# Mutating a minibinder against a Sinorhizobium M10 metallopeptidase domain protein

The target was the M10 family metallopeptidase C-terminal domain-containing protein from Sinorhizobium.

Target sequence: MTSQRGVIASLANVSANTTDAAGDTYYSIENLIGTNYGDQLYGNSAGNGLTGGNGNDSVAAGDGNDAIYGGAGADRLWGQGGADRFLFKSVAESSGTLVDTIFDFVPSSGDRIDVSAIDASVNTSGNQGFTFIGTAAFKGRAGEFRYVKEASDTYIYADVNGDKKADLAIHLDEAVTLTKDFFIL

Starting binder sequence: DPYNYTLILDSEGIRAIRQEGNRVIIDFDGGTAIADLSDLTDDEVAISYTDADDNTYSVTIVRNPDRRR

All structures and binding effects described here came from computational prediction, and none was measured at the bench.

## Tyrosine 5 to phenylalanine, leucine 9 to tyrosine

These two binder mutations were predicted to diminish binding relative to the starting design, which served as the reference. Phe5 gained contact with target Ile29 but lost a backbone hydrogen bond to Asn31. The bulkier Tyr9 traded target Leu32 and Ile33 for Ala9 and Gly34 as packing partners, and the binder shifted, perhaps to accommodate the ring.

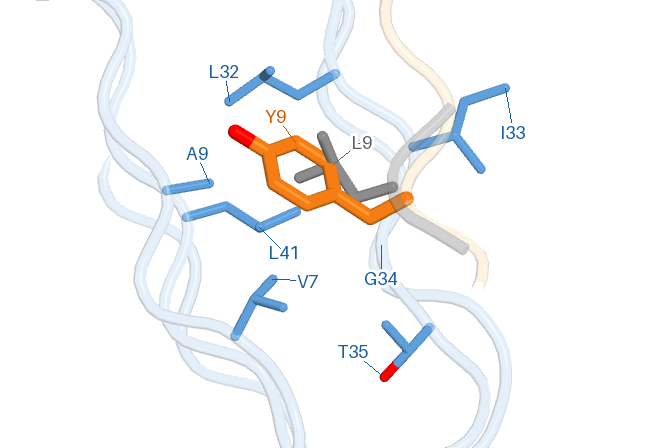
Leucine 9 to tyrosine near target Val7, Leu32 and Ile33, with the old side chain gray, the new one orange and target residues blue. Each close-up shows one of several predicted models, with close polar atoms joined by dashes; the discussion ignores those that don't recur across predictions.

## Glycine 21 to tyrosine, leucine 37 to isoleucine

The variant came out behind in the prediction. Binder Tyr21 added a hydrogen bond to target Asn13, and Ile37 kept leucine's contacts with target Tyr27 and Ile29. Although binder Leu9 stopped packing against target Ile33, the contacts offered no clear explanation.

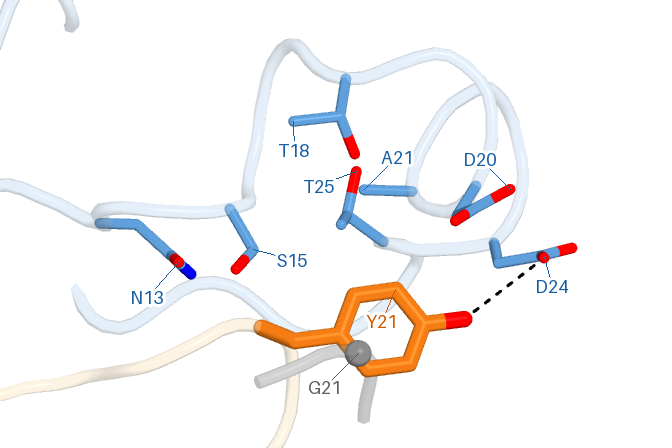
Glycine 21 to tyrosine, with target Asn13, Ser15 and Thr18.

## Leucine 7 to asparagine, glutamate 12 to isoleucine

Computed binding went down sharply, and the binder could no longer be placed reliably. Its Leu7 had rested against target Ile29 and Leu32, whereas Glu12 had only grazed the surface. Putting a polar amide on that hydrophobic patch seemed the likelier cause, though the mutations were not tested separately.

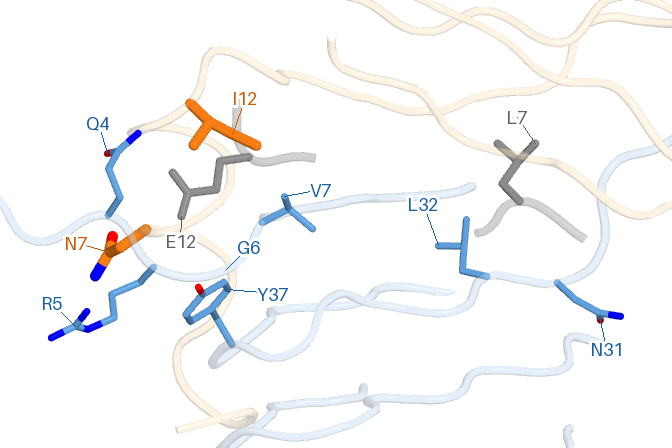
Leucine 7 to asparagine and glutamate 12 to isoleucine, overlaid on the reference pose near target Arg5, Val7 and Leu32.

## Tyrosine 5 to leucine, glutamate 12 to lysine

By the model, this variant was less likely to bind. Binder Leu5 preserved the backbone hydrogen bonds and touched target Tyr27 and Ile29, while Lys12 reached target Gln4. New hydrogen bonds appeared elsewhere too, so the contacts did not account for the decline.

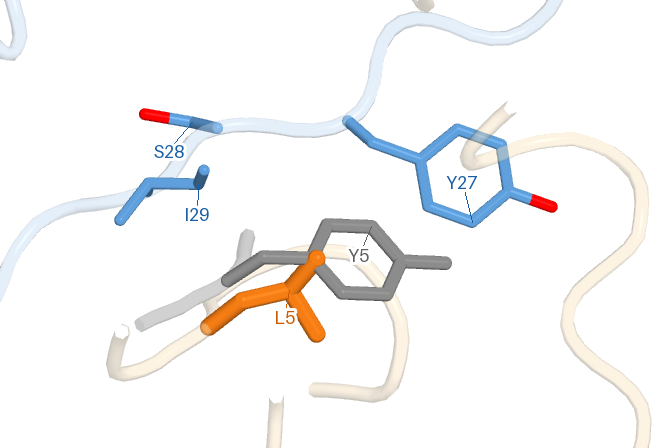
Tyrosine 5 to leucine beside target Tyr27, Ser28 and Ile29.

## Asparagine 4 to tyrosine, leucine 7 to tyrosine

This pair was predicted to be severely damaging, and no dependable bound arrangement emerged. Both positions lay on the binder's first strand, where Asn4 had met target Glu30 and Leu7 had met target Ile29 and Leu32. A large ring at either site may have disrupted that strand's pairing with the target.

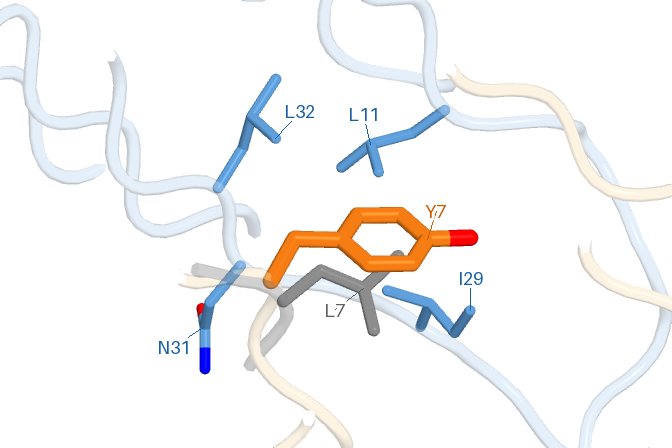
Leucine 7 to tyrosine, with target Leu11, Ile29 and Leu32.

## Leucine 9 to glutamate, glutamate 12 to arginine

The prediction put this variant far behind, with its placement on the target uncertain. Binder Leu9 had covered target Val7, Leu32 and Ile33, while Glu12 had been peripheral. Burying a charge among hydrophobic side chains is costly, which made Glu9 the more plausible culprit.

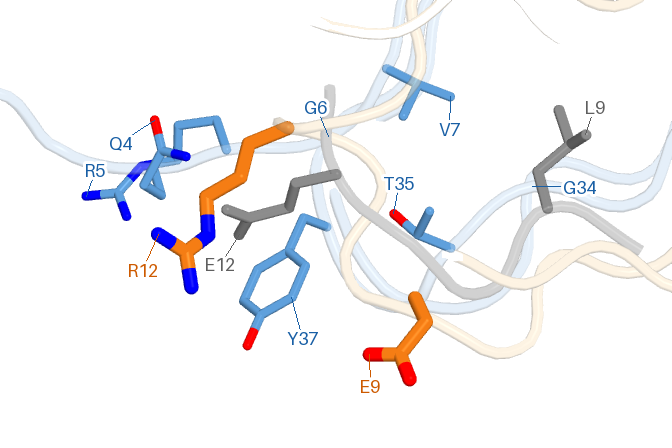
Leucine 9 to glutamate and glutamate 12 to arginine, superimposed on the reference pose near target Arg5, Val7 and Gly34.

## Proline 2 to histidine, asparagine 4 to threonine

Together these mutations were predicted to boost binding. Binder His2 kept proline's contact with target Tyr26 and added a hydrogen bond to target Ser28, while Thr4 still lay against target Glu30. Binder Asp1 also gained a backbone hydrogen bond with target Tyr26.

Proline tends to interrupt strands and threonine favors them, so either change may have helped extend the pairing. Both were carried forward in the new reference.

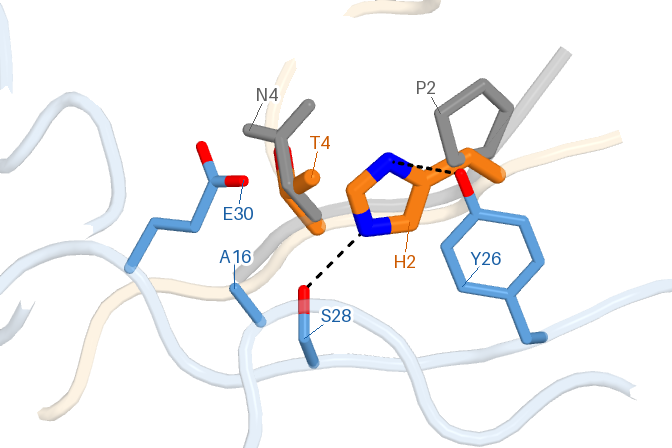
Proline 2 to histidine and asparagine 4 to threonine alongside target Tyr26, Ser28 and Glu30.

## Threonine 4 to arginine, leucine 7 to glutamine

Against the updated reference, computed binding went down steeply. Binder Arg4 formed a salt bridge with target Glu30, but Gln7 lost contact with target Leu32 despite keeping its backbone hydrogen bonds. The new charge pair apparently could not make up for a polar group on the hydrophobic patch.

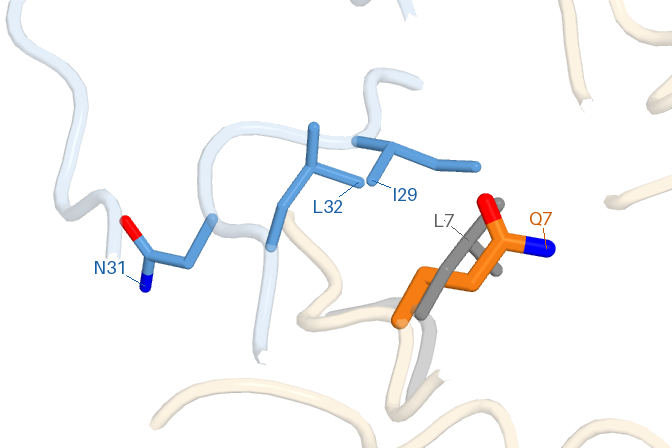
Leucine 7 to glutamine near target Ile29, Asn31 and Leu32.

## Valine 24 to glutamate, arginine 67 to leucine

These changes were predicted to be damaging. Binder Glu24 set a charge against hydrophobic target Ile29, and Leu67 gave up arginine's salt bridge with target Glu30 without finding a steady replacement. Either could have been responsible.

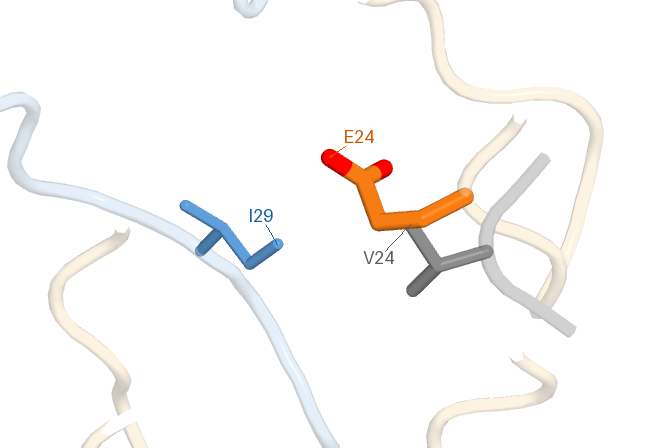
Valine 24 to glutamate next to target Ile29.

## Threonine 6 to alanine, leucine 7 to isoleucine

The model rated this variant less likely to bind. Lacking threonine's hydroxyl and methyl groups, binder Ala6 lost the hydrogen bond to target Asn31 and the contact with target Ile33. Binder Ile7 kept target Ile29 but missed Leu32, suggesting that shape mattered here as well as hydrophobicity.

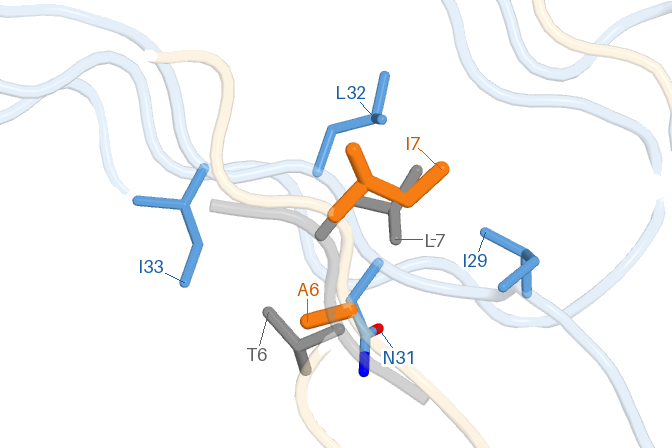
Threonine 6 to alanine and leucine 7 to isoleucine, with target Ile29, Asn31, Leu32 and Ile33.

## Arginine 18 to histidine, valine 24 to tryptophan

Computed binding went down with this pair. Binder His18 lost arginine's contact with target Asn13, while Trp24 reached target Leu11 as well as Ile29. Binder Gln19 lost hydrogen bonds to the backbone of target Asn13 and Tyr27, which may have outweighed the extra packing.

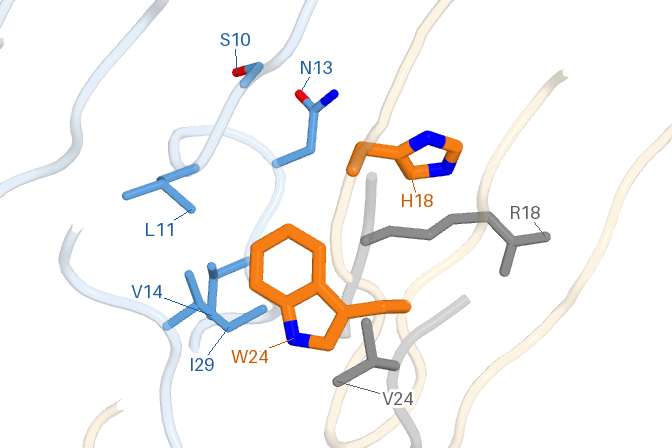
Arginine 18 to histidine and valine 24 to tryptophan near target Leu11, Asn13 and Ile29.

## Arginine 18 to lysine, leucine 37 to arginine

This combination came out behind in the prediction. Binder Lys18 lost contact with target Asn13, and Arg37 hydrogen-bonded to the backbone of target Tyr27, the residue leucine had leaned on. The binder shifted, and its Asp1 and His2 lost their contacts with target Tyr26 and Ser28, plausibly undoing the earlier gain.

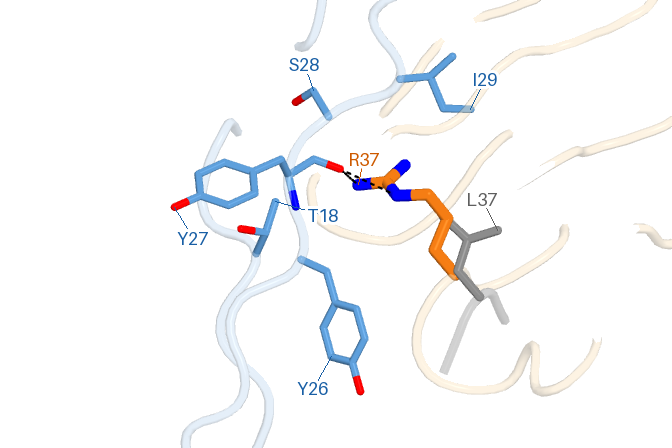
Leucine 37 to arginine beside target Tyr27, Ser28 and Ile29.

## Tyrosine 3 to phenylalanine, valine 24 to leucine

The mutations were predicted to be tolerated, with binding about the same, and the reference stayed. Binder Phe3 reproduced tyrosine's contacts with target Thr25 and Tyr27, so the hydroxyl looked dispensable. Binder Leu24 lost steady contact with target Ile29 at no evident net cost.

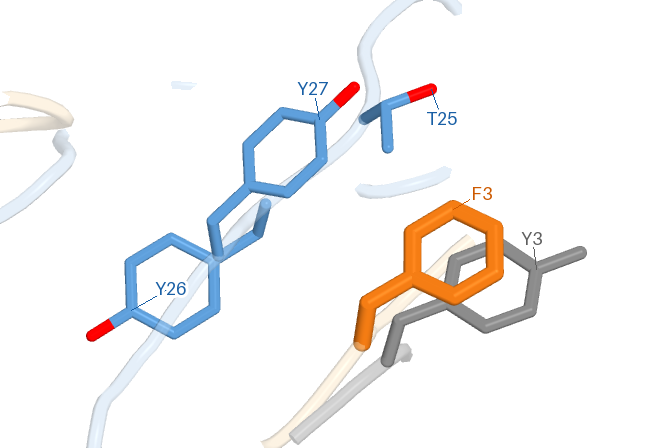
Tyrosine 3 to phenylalanine, with target Thr25, Tyr26 and Tyr27.

## Glutamate 12 to proline, alanine 33 to lysine

Computed binding held roughly level, and the variant was not adopted. Binder Pro12 only brushed the target's N-terminal segment, as glutamate had, and position 33 made no lasting contact before or after. Both sites appeared to lie outside the core interface.

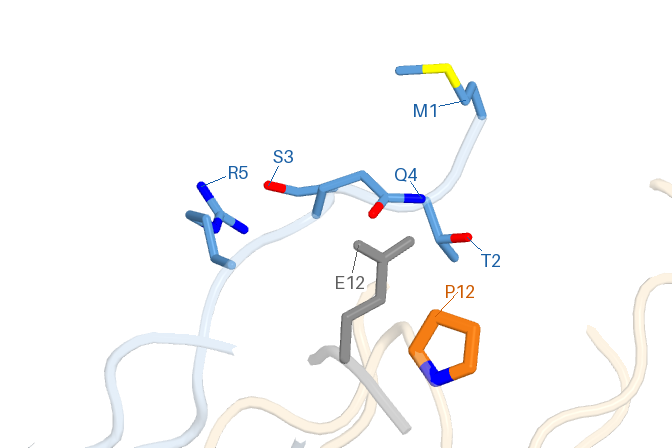
Glutamate 12 to proline near target Thr2, Ser3 and Arg5.

## Tyrosine 5 to tryptophan, glutamate 12 to serine

This pair was predicted to diminish binding. Binder Trp5 retained the backbone hydrogen bonds and the packing against target Tyr27 and Ile29, while Ser12 remained at the fringe. The contacts left the result unexplained.

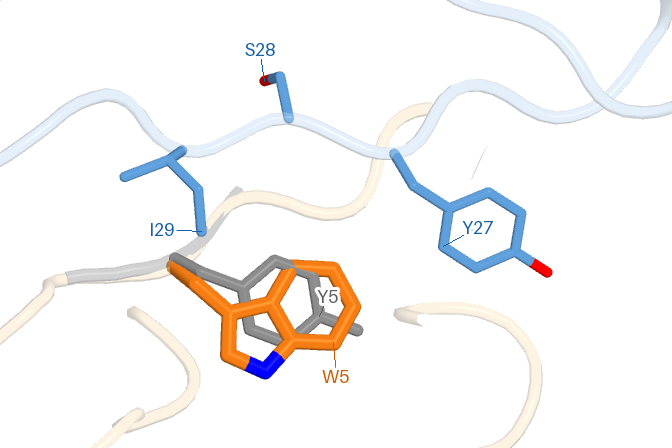
Tyrosine 5 to tryptophan alongside target Tyr27, Ser28 and Ile29.

## Tyrosine 3 to histidine, glutamate 12 to proline

The variant came out ahead in the prediction and became the reference. Binder His3 kept the backbone hydrogen bonds to target Tyr26 and Ser28 and still lay against Tyr27. It released target Thr25, which binder Asp1 picked up, while Pro12 hardly met the target.

The smaller ring may have let the strand's end settle, or proline may have stiffened its loop. Pro12 had brought no gain alongside Lys33, which hinted at a role for His3 without isolating it.

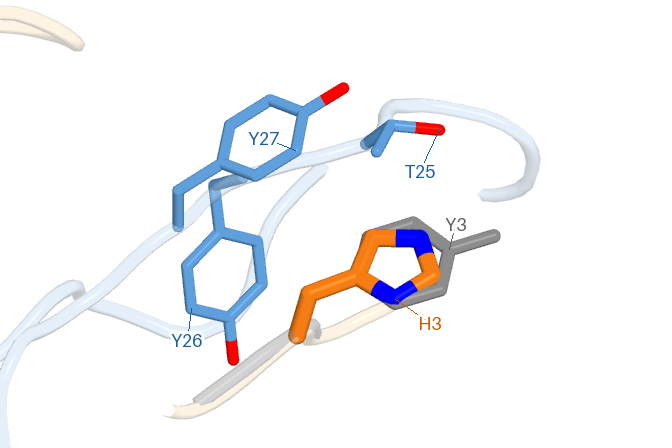
Tyrosine 3 to histidine beside target Thr25, Tyr26 and Tyr27.

## Isoleucine 17 to valine, alanine 46 to threonine

By the model, this variant was less likely to bind than the new reference. Binder Val17 gained a backbone hydrogen bond with target Ser10, but nearby Gln19 lost its hold on target Asn13 and Val14, possibly a poor trade. Binder position 46 had no steady target contact in either form.

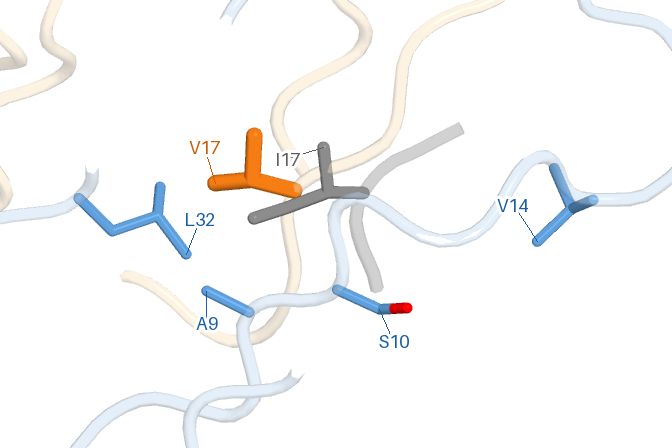
Isoleucine 17 to valine, with target Ala9, Ser10 and Val14.

## Histidine 3 to serine, leucine 7 to valine

These mutations were predicted to be damaging, so the reference stood. Binder Ser3 kept histidine's contacts, but the shorter Val7 no longer reached target Leu32. That gap may have contributed, along with the loss of the salt bridge between binder Arg67 and target Glu30.

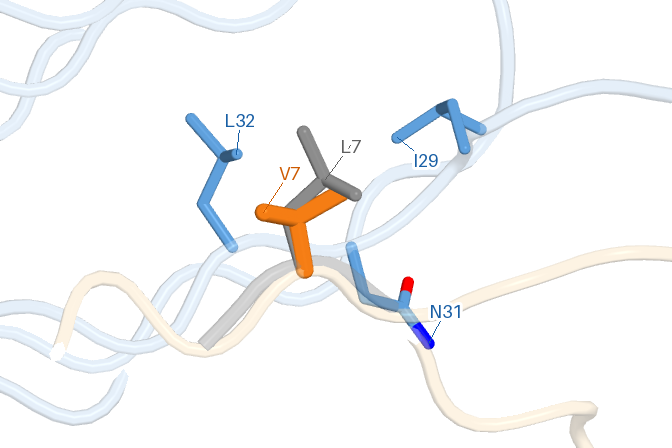
Leucine 7 to valine near target Ile29, Asn31 and Leu32.

## The final design and what the target wants

The best design in the predictions combined proline 2 to histidine, tyrosine 3 to histidine, asparagine 4 to threonine and glutamate 12 to proline. It came out ahead of the start, with a confidently modelled interface.

Final binder sequence: DHHTYTLILDSPGIRAIRQEGNRVIIDFDGGTAIADLSDLTDDEVAISYTDADDNTYSVTIVRNPDRRR

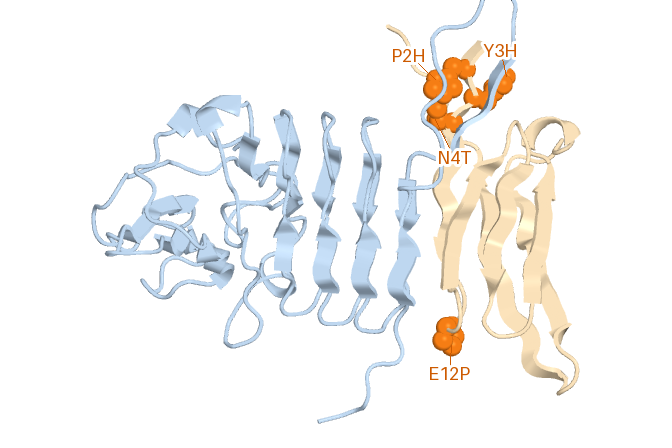
The whole final complex, with the target pale blue, the binder pale orange and side chains that differ from the start as orange spheres.

The predictions favored a binder whose first strand paired backbone to backbone along the target from Asp24 to Ile33. Because mutations always came in pairs, the preferences at single positions remained inferences.

The clearest was for leucine at binder position 7, spanning target Ile29 and Leu32. Variants with isoleucine or valine there fell behind, and those with asparagine, glutamine or tyrosine fell far behind. The predictions also favored hydrophobic Leu9 against target Val7, Thr6 with its hydrogen bond to target Asn31, and Tyr5 over phenylalanine, leucine or tryptophan. At the start of the binder's strand they preferred His2, His3 and Thr4, with His2 hydrogen-bonding to target Ser28.

Beyond that strand, the favored binder kept Arg18 and Gln19 at target Asn13, nonpolar Val24 and Leu37 at target Ile29, and Arg67 paired with target Glu30. Its loop position 12 accepted proline. The predictions argued against charges on the hydrophobic patches, large rings at binder positions 7, 9 and 24, and new contacts gained at the expense of the existing strand pairing.